Designing an antibody against a bacterial helix-turn-helix protein

The target is a bacterial helix-turn-helix domain-containing protein, whose residues appear without a chain label: MVLYISTPELLKRYGVTKGTLINWRNKKDFPEPVIKAHGRSSSRYGIKAVDAWERDNGLLESLEIQPLISKRS

The starting antibody Fv has heavy (HC) and light (LC) chains, each numbered sequentially: VH: QVQLVQSGAEVKKPGSSVKVSCKASGGTLTDYAIHWVRQAPGQGLEWMGGIDLEEDILDYNQRFKGRVTITADESTSTAYMELSSLRSEDTAVYYCARAEKLGGDKYVFDYWGQGTLVTVSS VL: DIVMTQTPLSLSVTPGQPASISCRSSQSSPHPLLQPYFHWYLQKPGQSPQLLIYFNSNRASGVPDRFSGSGSGTDFTLKISRVEAEDVGVYYCMQEYLSLYTFGQGTKLEIK

In silico complex, binder last:
Amino acid sequence: MVLYISTPELLKRYGVTKGTLINWRNKKDFPEPVIKAHGRSSSRYGIKAVDAWERDNGLLESLEIQPLISKRS
Amino acid sequence: QVQLVQSGAEVKKPGSSVKVSCKASGGTLTDYAIHWVRQAPGQGLEWMGGIDLEEDILDYNQRFKGRVTITADESTSTAYMELSSLRSEDTAVYYCARAEKLGGDKYVFDYWGQGTLVTVSS
Amino acid sequence: DIVMTQTPLSLSVTPGQPASISCRSSQSSPHPLLQPYFHWYLQKPGQSPQLLIYFNSNRASGVPDRFSGSGSGTDFTLKISRVEAEDVGVYYCMQEYLSLYTFGQGTKLEIK
Repeated sequence: MVLYISTPELLKRYGVTKGTLINWRNKKDFPEPVIKAHGRSSSRYGIKAVDAWERDNGLLESLEIQPLISKRS
Repeated sequence: QVQLVQSGAEVKKPGSSVKVSCKASGGTLTDYAIHWVRQAPGQGLEWMGGIDLEEDILDYNQRFKGRVTITADESTSTAYMELSSLRSEDTAVYYCARAEKLGGDKYVFDYWGQGTLVTVSS
Repeated sequence: DIVMTQTPLSLSVTPGQPASISCRSSQSSPHPLLQPYFHWYLQKPGQSPQLLIYFNSNRASGVPDRFSGSGSGTDFTLKISRVEAEDVGVYYCMQEYLSLYTFGQGTKLEIK
């Protein structure tokens, strides 16, 4: 099970800039990273928090992307 | 305050390449993202691409696909933009611009280098 | 392709009078989180561009409060409440949308 998702992976997933992602953190309740970037190691976010935020905002349908956490039943 | 100092003007022939440097001060290069924007004479601004070493991001405007290479040297706090297969319409002033990420609250092109004139002529 | 339309392309203003510059994107998004963000730059004669307004309405550090940005959706406006002689130059909007940065054509502001 993947526990984290990185900033580059999120930017590719949403097709947005880093500036947009940071604005979402500041203004739209996007989760804070659980591991902050350090040197050449990118910021990483908890997938549970990101999954919840994506579902709360209806992004999966708008972007036609698969959920980070699949539900059975 | 941050300063971005670019290399000097260049005169190039069609078909050659140019590599413009952008030296950053006021922190390490991993504290900044560096973007490149050009301005042809009497024209507007055009984004070319950017590099963010902290997040390991390298982005290009697809209009330049295959001709632009952006790199950085952390030891000298210098970013580079190389444009290959030059044509006369590549004659422009090339700017580097910083996106500040100190504190995490601002990620916008807030400081620009002085510009580098590249003239492509036969 | 994204088309950015900036109007007017040229503006001649008496000092002390207001000025208004509009920027319009051909893009629209059905999702509120995927709307474009607009930034404004001034390029004074012989200088590099400088940031005035970012993320639609935030003034950059050191920018006088006579500059303001506003708008919604795909239409945004830069306003200068009282133009001064130091405001001459070319004003550019820049759209940040999806993974791209796109500049308008520019508006040249002159003192009449």

All structures and binding effects described here come from computation, not measurement.

1. What follows from changing HC Leu53 to Asp and HC Tyr107 to Gln, when the leucine grazes target Gly39 and Arg40 and the tyrosine lies against Lys18, Gly19 and Ile22? The modelled interface deteriorates sharply. No reliable pose emerges, so lost aromatic packing is only a possible cause.

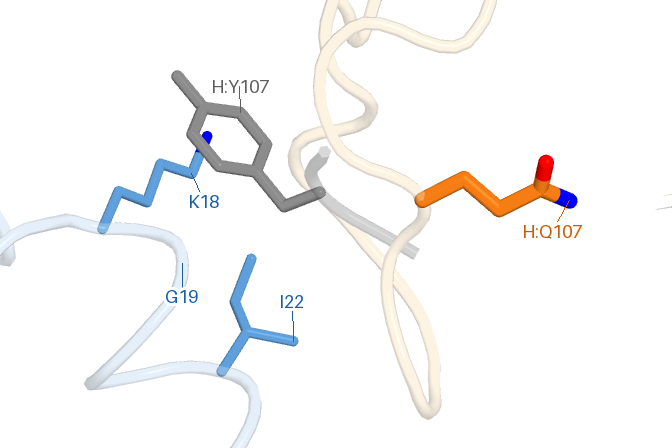
HC Tyr107 (gray) to Gln (orange), overlaid on the earlier pose, with target Lys18, Gly19 and Ile22 (blue). Dashes in these pictures mark polar contacts in a single prediction; only those that persist from model to model count as bonds in the text.

2. How about HC Glu55 to Leu, LC Leu98 to His and LC Tyr101 to Val? The glutamate hydrogen-bonds to Thr7 and Ser43 and pairs with Lys18; both LC residues contact Thr17. The predicted effect is negative. The new leucine only packs, histidine shifts to Gly15 and valine loses contact, suggesting that the vanished polar bonds matter.

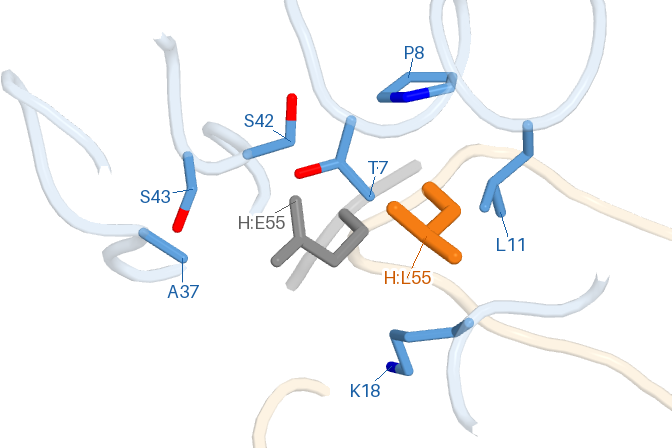
HC Glu55 to Leu beside target Thr7, Lys18 and Ser43.

3. LC His31 bonds to the Asn57 backbone and touches Leu59 and Ser62, while LC Glu96 bonds to Thr17. What do LC His31 to Asn and LC Glu96 to Thr bring? A predicted gain makes this the best design so far. Asparagine keeps the backbone bond and adds one to Ser62, perhaps outweighing the bond that threonine gives up.

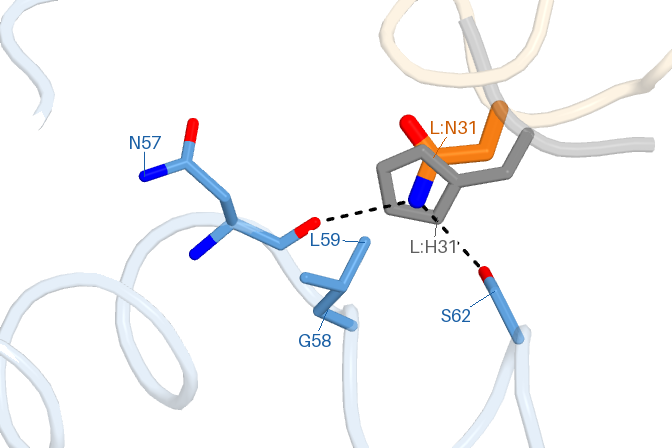
LC His31 to Asn beside target Asn57 and Ser62.

4. What if LC Asn31 to His reverses that replacement, alongside HC Leu58 to Ile, off the interface, and LC Ser99 to Leu, at a backbone bond with Gly15? The result is a predicted loss. The new leucine adds packing against Gly15 and Val16, but histidine lacks the Ser62 bond, a plausible cost.

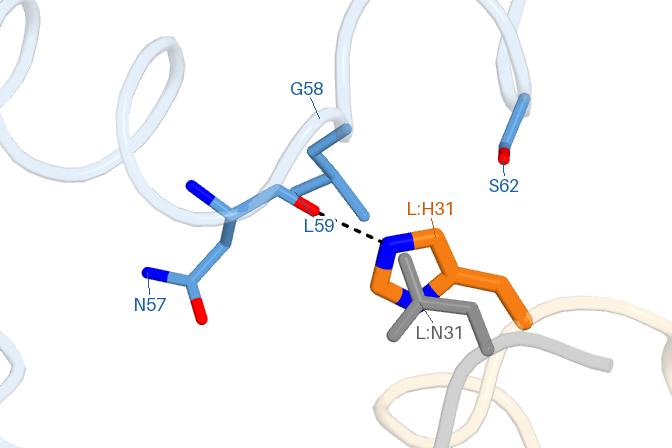
LC Asn31 to His near target Asn57, Leu59 and Ser62.

5. HC Asp56 skims Arg40, HC Lys101 skims Lys18, HC Leu102 has no lasting contact, and LC Thr96 rests against Thr17. What comes of changing them to Asn, Asn, Arg and Glu, respectively? The modelled interface improves, and all four replacements carry forward. HC Asn56 bonds to the Arg40 backbone and LC Glu96 regains its Thr17 bond, although HC Glu55 loses its salt bridge. Removing a positive charge near Lys18 may also help.

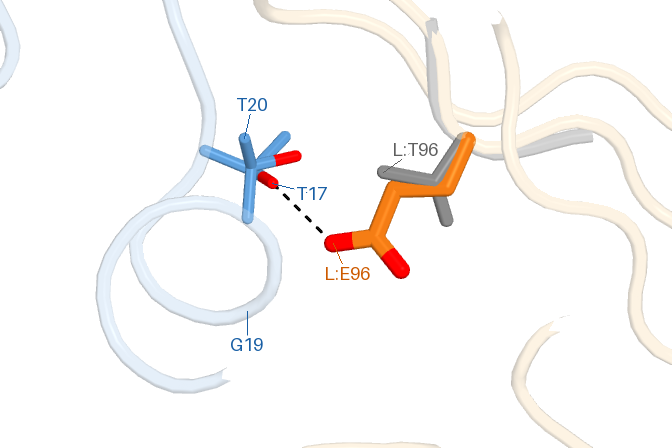
LC Thr96 to Glu near target Thr17 and Thr20.

6. How do HC Glu55 to Lys, HC Asp105 to Thr and LC Ser99 to Tyr fare? The glutamate contacts Thr7, Lys18, Ser42 and Ser43; the others bond through their backbones to Asn26 and Gly15, respectively. The predicted effect is strongly negative. The antibody cannot be placed reliably, leaving repulsion from Lys18 as a guess.

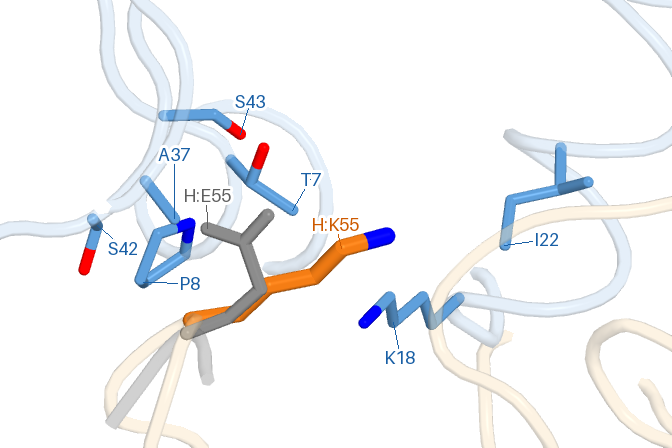
HC Glu55 to Lys, overlaid on the earlier pose, near target Thr7, Lys18 and Ser43.

7. HC Gly104 brushes Ile22 and Asn26, LC Gln35 has no stable partner, and LC Leu100 hardly reaches Thr17. What happens with HC Gly104 to Ser, LC Gln35 to Gly and LC Leu100 to Ser? The predicted effect is positive, giving the best design so far. HC Ser104 makes a backbone bond to Asn26, and LC Tyr37 switches its bond from Asn23 to Trp24. Altered loop shapes may be responsible.

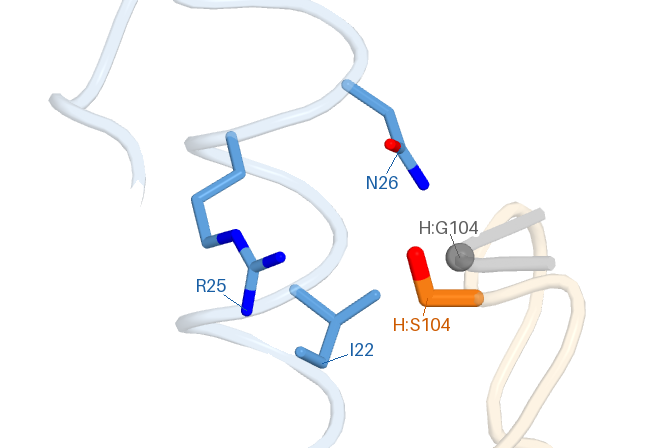
HC Gly104 to Ser beside target Ile22, Arg25 and Asn26.

8. What about HC Ile57 to Leu and HC Lys106 to Thr, where isoleucine lightly touches Pro8, Leu11 and Lys18, and lysine grazes Asn26? The prediction is essentially unchanged, so neither is kept. Leucine packs more closely against the same residues and threonine stays peripheral; extra contact here apparently adds little.

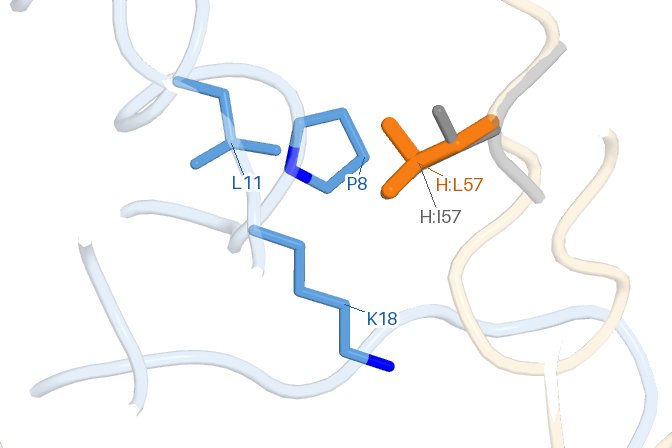
HC Ile57 to Leu with target Pro8, Leu11 and Lys18.

9. What results from HC Tyr107 to Glu, over Lys18, Gly19 and Ile22, with LC Asn31 to Tyr, at the bonds to Asn57 and Ser62? The predicted loss is large. Glutamate finds no steady partner, and the new tyrosine contacts Ser62 but drops the Asn57 bond. Lost packing and lost bonding may both contribute.

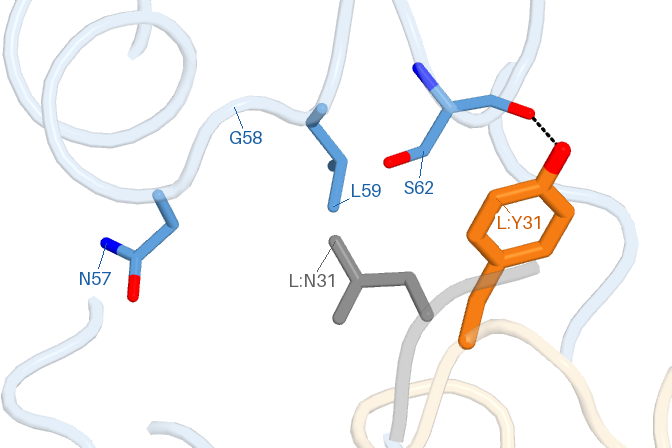
LC Asn31 to Tyr near target Asn57 and Ser62.

10. LC Leu33 nestles among Trp24, Lys28, Trp53, Asn57 and Leu59, LC Leu34 meets Trp24 and Leu63, and LC Asn31 bonds to Asn57 and Ser62. How do LC Leu33 to Tyr, LC Leu34 to Phe and LC Asn31 to Leu perform? The modelled interface deteriorates greatly. Phenylalanine takes over the site of LC Leu33, tyrosine keeps only Lys28, and the new leucine packs without hydrogen bonds. The bulkier rings seem to shift the loop.

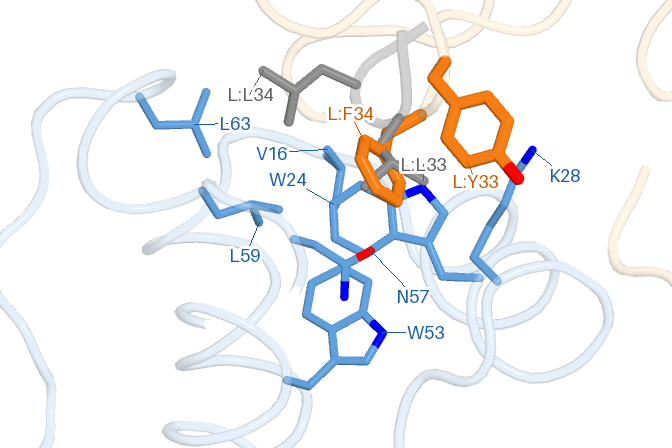
LC Leu34 to Phe and LC Leu33 to Tyr around target Trp24, Lys28 and Trp53.

11. What if that site receives LC Leu33 to Phe, together with HC Glu54 to Asp, LC Ser99 to Thr and LC Tyr101 to Asn? The glutamate contacts Lys18 and Ala37, the serine bonds to Gly15 and Val16, and the tyrosine touches Thr17. A large predicted loss follows. Phenylalanine keeps leucine's contacts, but nearby LC Asn31 loses its own. Aspartate drops the Lys18 salt bridge, threonine only packs, and LC Asn101 leaves Thr17, so the blame is probably shared.

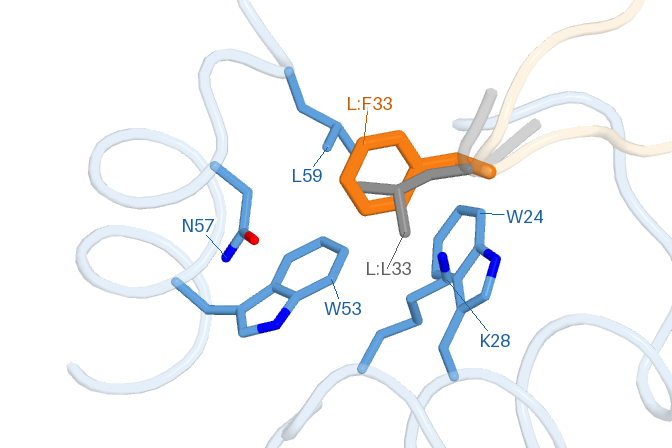
LC Leu33 to Phe among target Trp24, Trp53 and Leu59.

12. HC Glu55 bonds to Ser42 and Ser43, HC Asn56 bonds to Arg40, and HC Ile57 skims Pro8, Leu11 and Lys18. Where do HC Glu55 to Asp, HC Asn56 to Gly and HC Ile57 to Leu lead? The predicted effect is about neutral, and none is retained. Aspartate pairs with Lys18 and bonds to Ser42 while leucine packs closer, possibly offsetting the lost Arg40 bond.

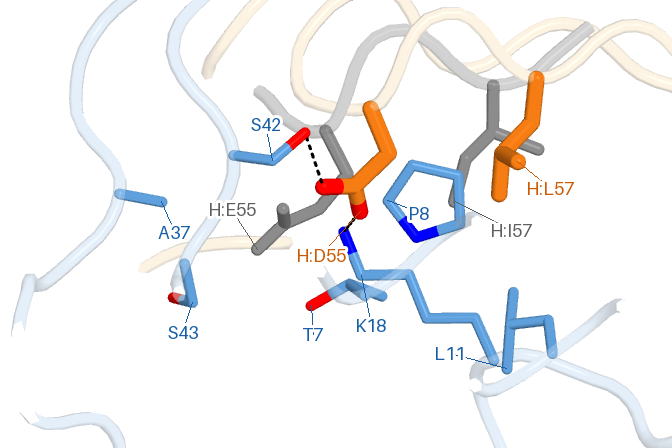
HC Glu55 to Asp and HC Ile57 to Leu near target Pro8, Lys18 and Ser42.

13. What is the effect of LC Leu33 to Pro, at the site around Trp24 and Trp53, with LC Ser99 to Thr, at the bonds to Gly15 and Val16? The modelled interface deteriorates markedly. Proline reaches only Trp24, and threonine merely rests against Gly15. An underfilled site and missing hydrogen bonds are likely reasons.

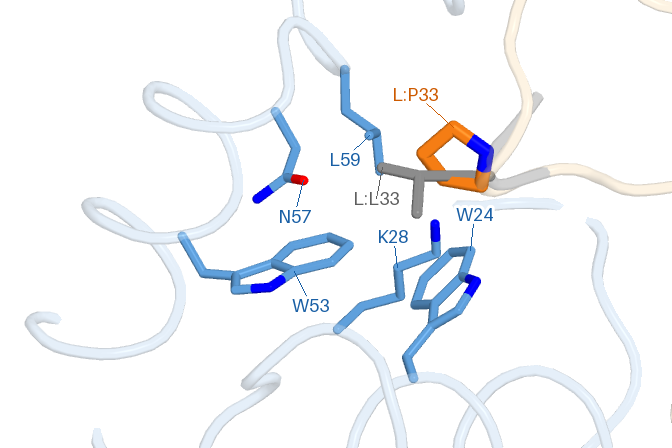
LC Leu33 to Pro with target Trp24, Trp53 and Leu59.

14. HC Asn101 now bonds to Lys18, and the HC Ser104 backbone to Asn26. What do HC Asn101 to His and HC Ser104 to Pro do? The prediction hardly moves, so the best design so far stands. Both bonds disappear, but histidine meets Ile22 and HC Glu55 regains its Lys18 salt bridge, which may compensate.

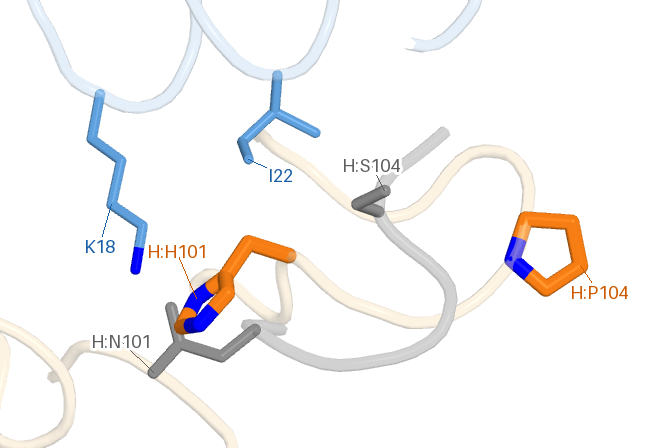
HC Ser104 to Pro and HC Asn101 to His near target Lys18 and Ile22, with the old antibody overlaid on the new pose.

15. What if HC Ser104 to Pro, at the Asn26 bond, instead accompanies LC Asn31 to His and LC Tyr37 to Thr? The asparagine bonds to Asn57 and Ser62; the tyrosine touches Thr20 and bonds to Trp24. The predicted effect is strongly negative. Proline only grazes Asn26, histidine lacks the Ser62 bond, and threonine loses contact. Since design 14 tolerates this proline, the LC replacements are likelier causes.

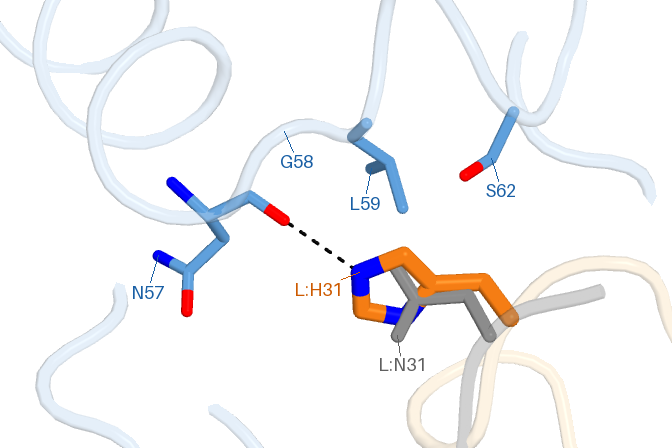
LC Asn31 to His beside target Asn57, Leu59 and Ser62.

Design 7 is the best overall, a large predicted gain over the start. It carries HC Asp56 to Asn, HC Lys101 to Asn, HC Leu102 to Arg, HC Gly104 to Ser, LC His31 to Asn, LC Gln35 to Gly and LC Leu100 to Ser: VH: QVQLVQSGAEVKKPGSSVKVSCKASGGTLTDYAIHWVRQAPGQGLEWMGGIDLEENILDYNQRFKGRVTITADESTSTAYMELSSLRSEDTAVYYCARAENRGSDKYVFDYWGQGTLVTVSS VL: DIVMTQTPLSLSVTPGQPASISCRSSQSSPNPLLGPYFHWYLQKPGQSPQLLIYFNSNRASGVPDRFSGSGSGTDFTLKISRVEAEDVGVYYCMQEYLSSYTFGQGTKLEIK

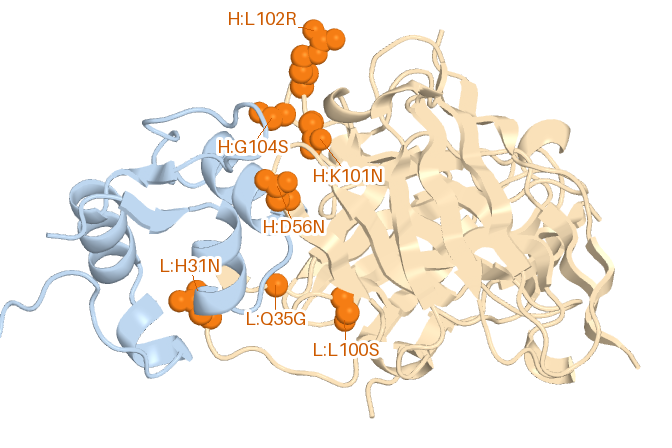
The final complex, with the target pale blue, the antibody pale orange and replaced side chains as orange spheres.

For this target, the predictions favor leucines at LC 33 and 34 against the hydrophobic patch around Trp24, with a compact amide at LC 31 bonding to Asn57 and Ser62. They favor aromatic rings along target residues 17 to 24, supplied by HC Tyr107, LC Tyr37, LC Phe55 and LC Tyr101. Acidic side chains at HC 52, 54 and 55 suit Lys18, while LC Glu96 and the small LC Ser99 hydrogen-bond to the Gly15 to Thr17 loop.

Because the replacements come in groups, individual effects remain uncertain. Still, the predictions favor avoiding a hydrophobic or positive residue at HC 55, aromatics or proline at LC 33, larger residues at LC 31 or 99, and removal of the contacting tyrosines.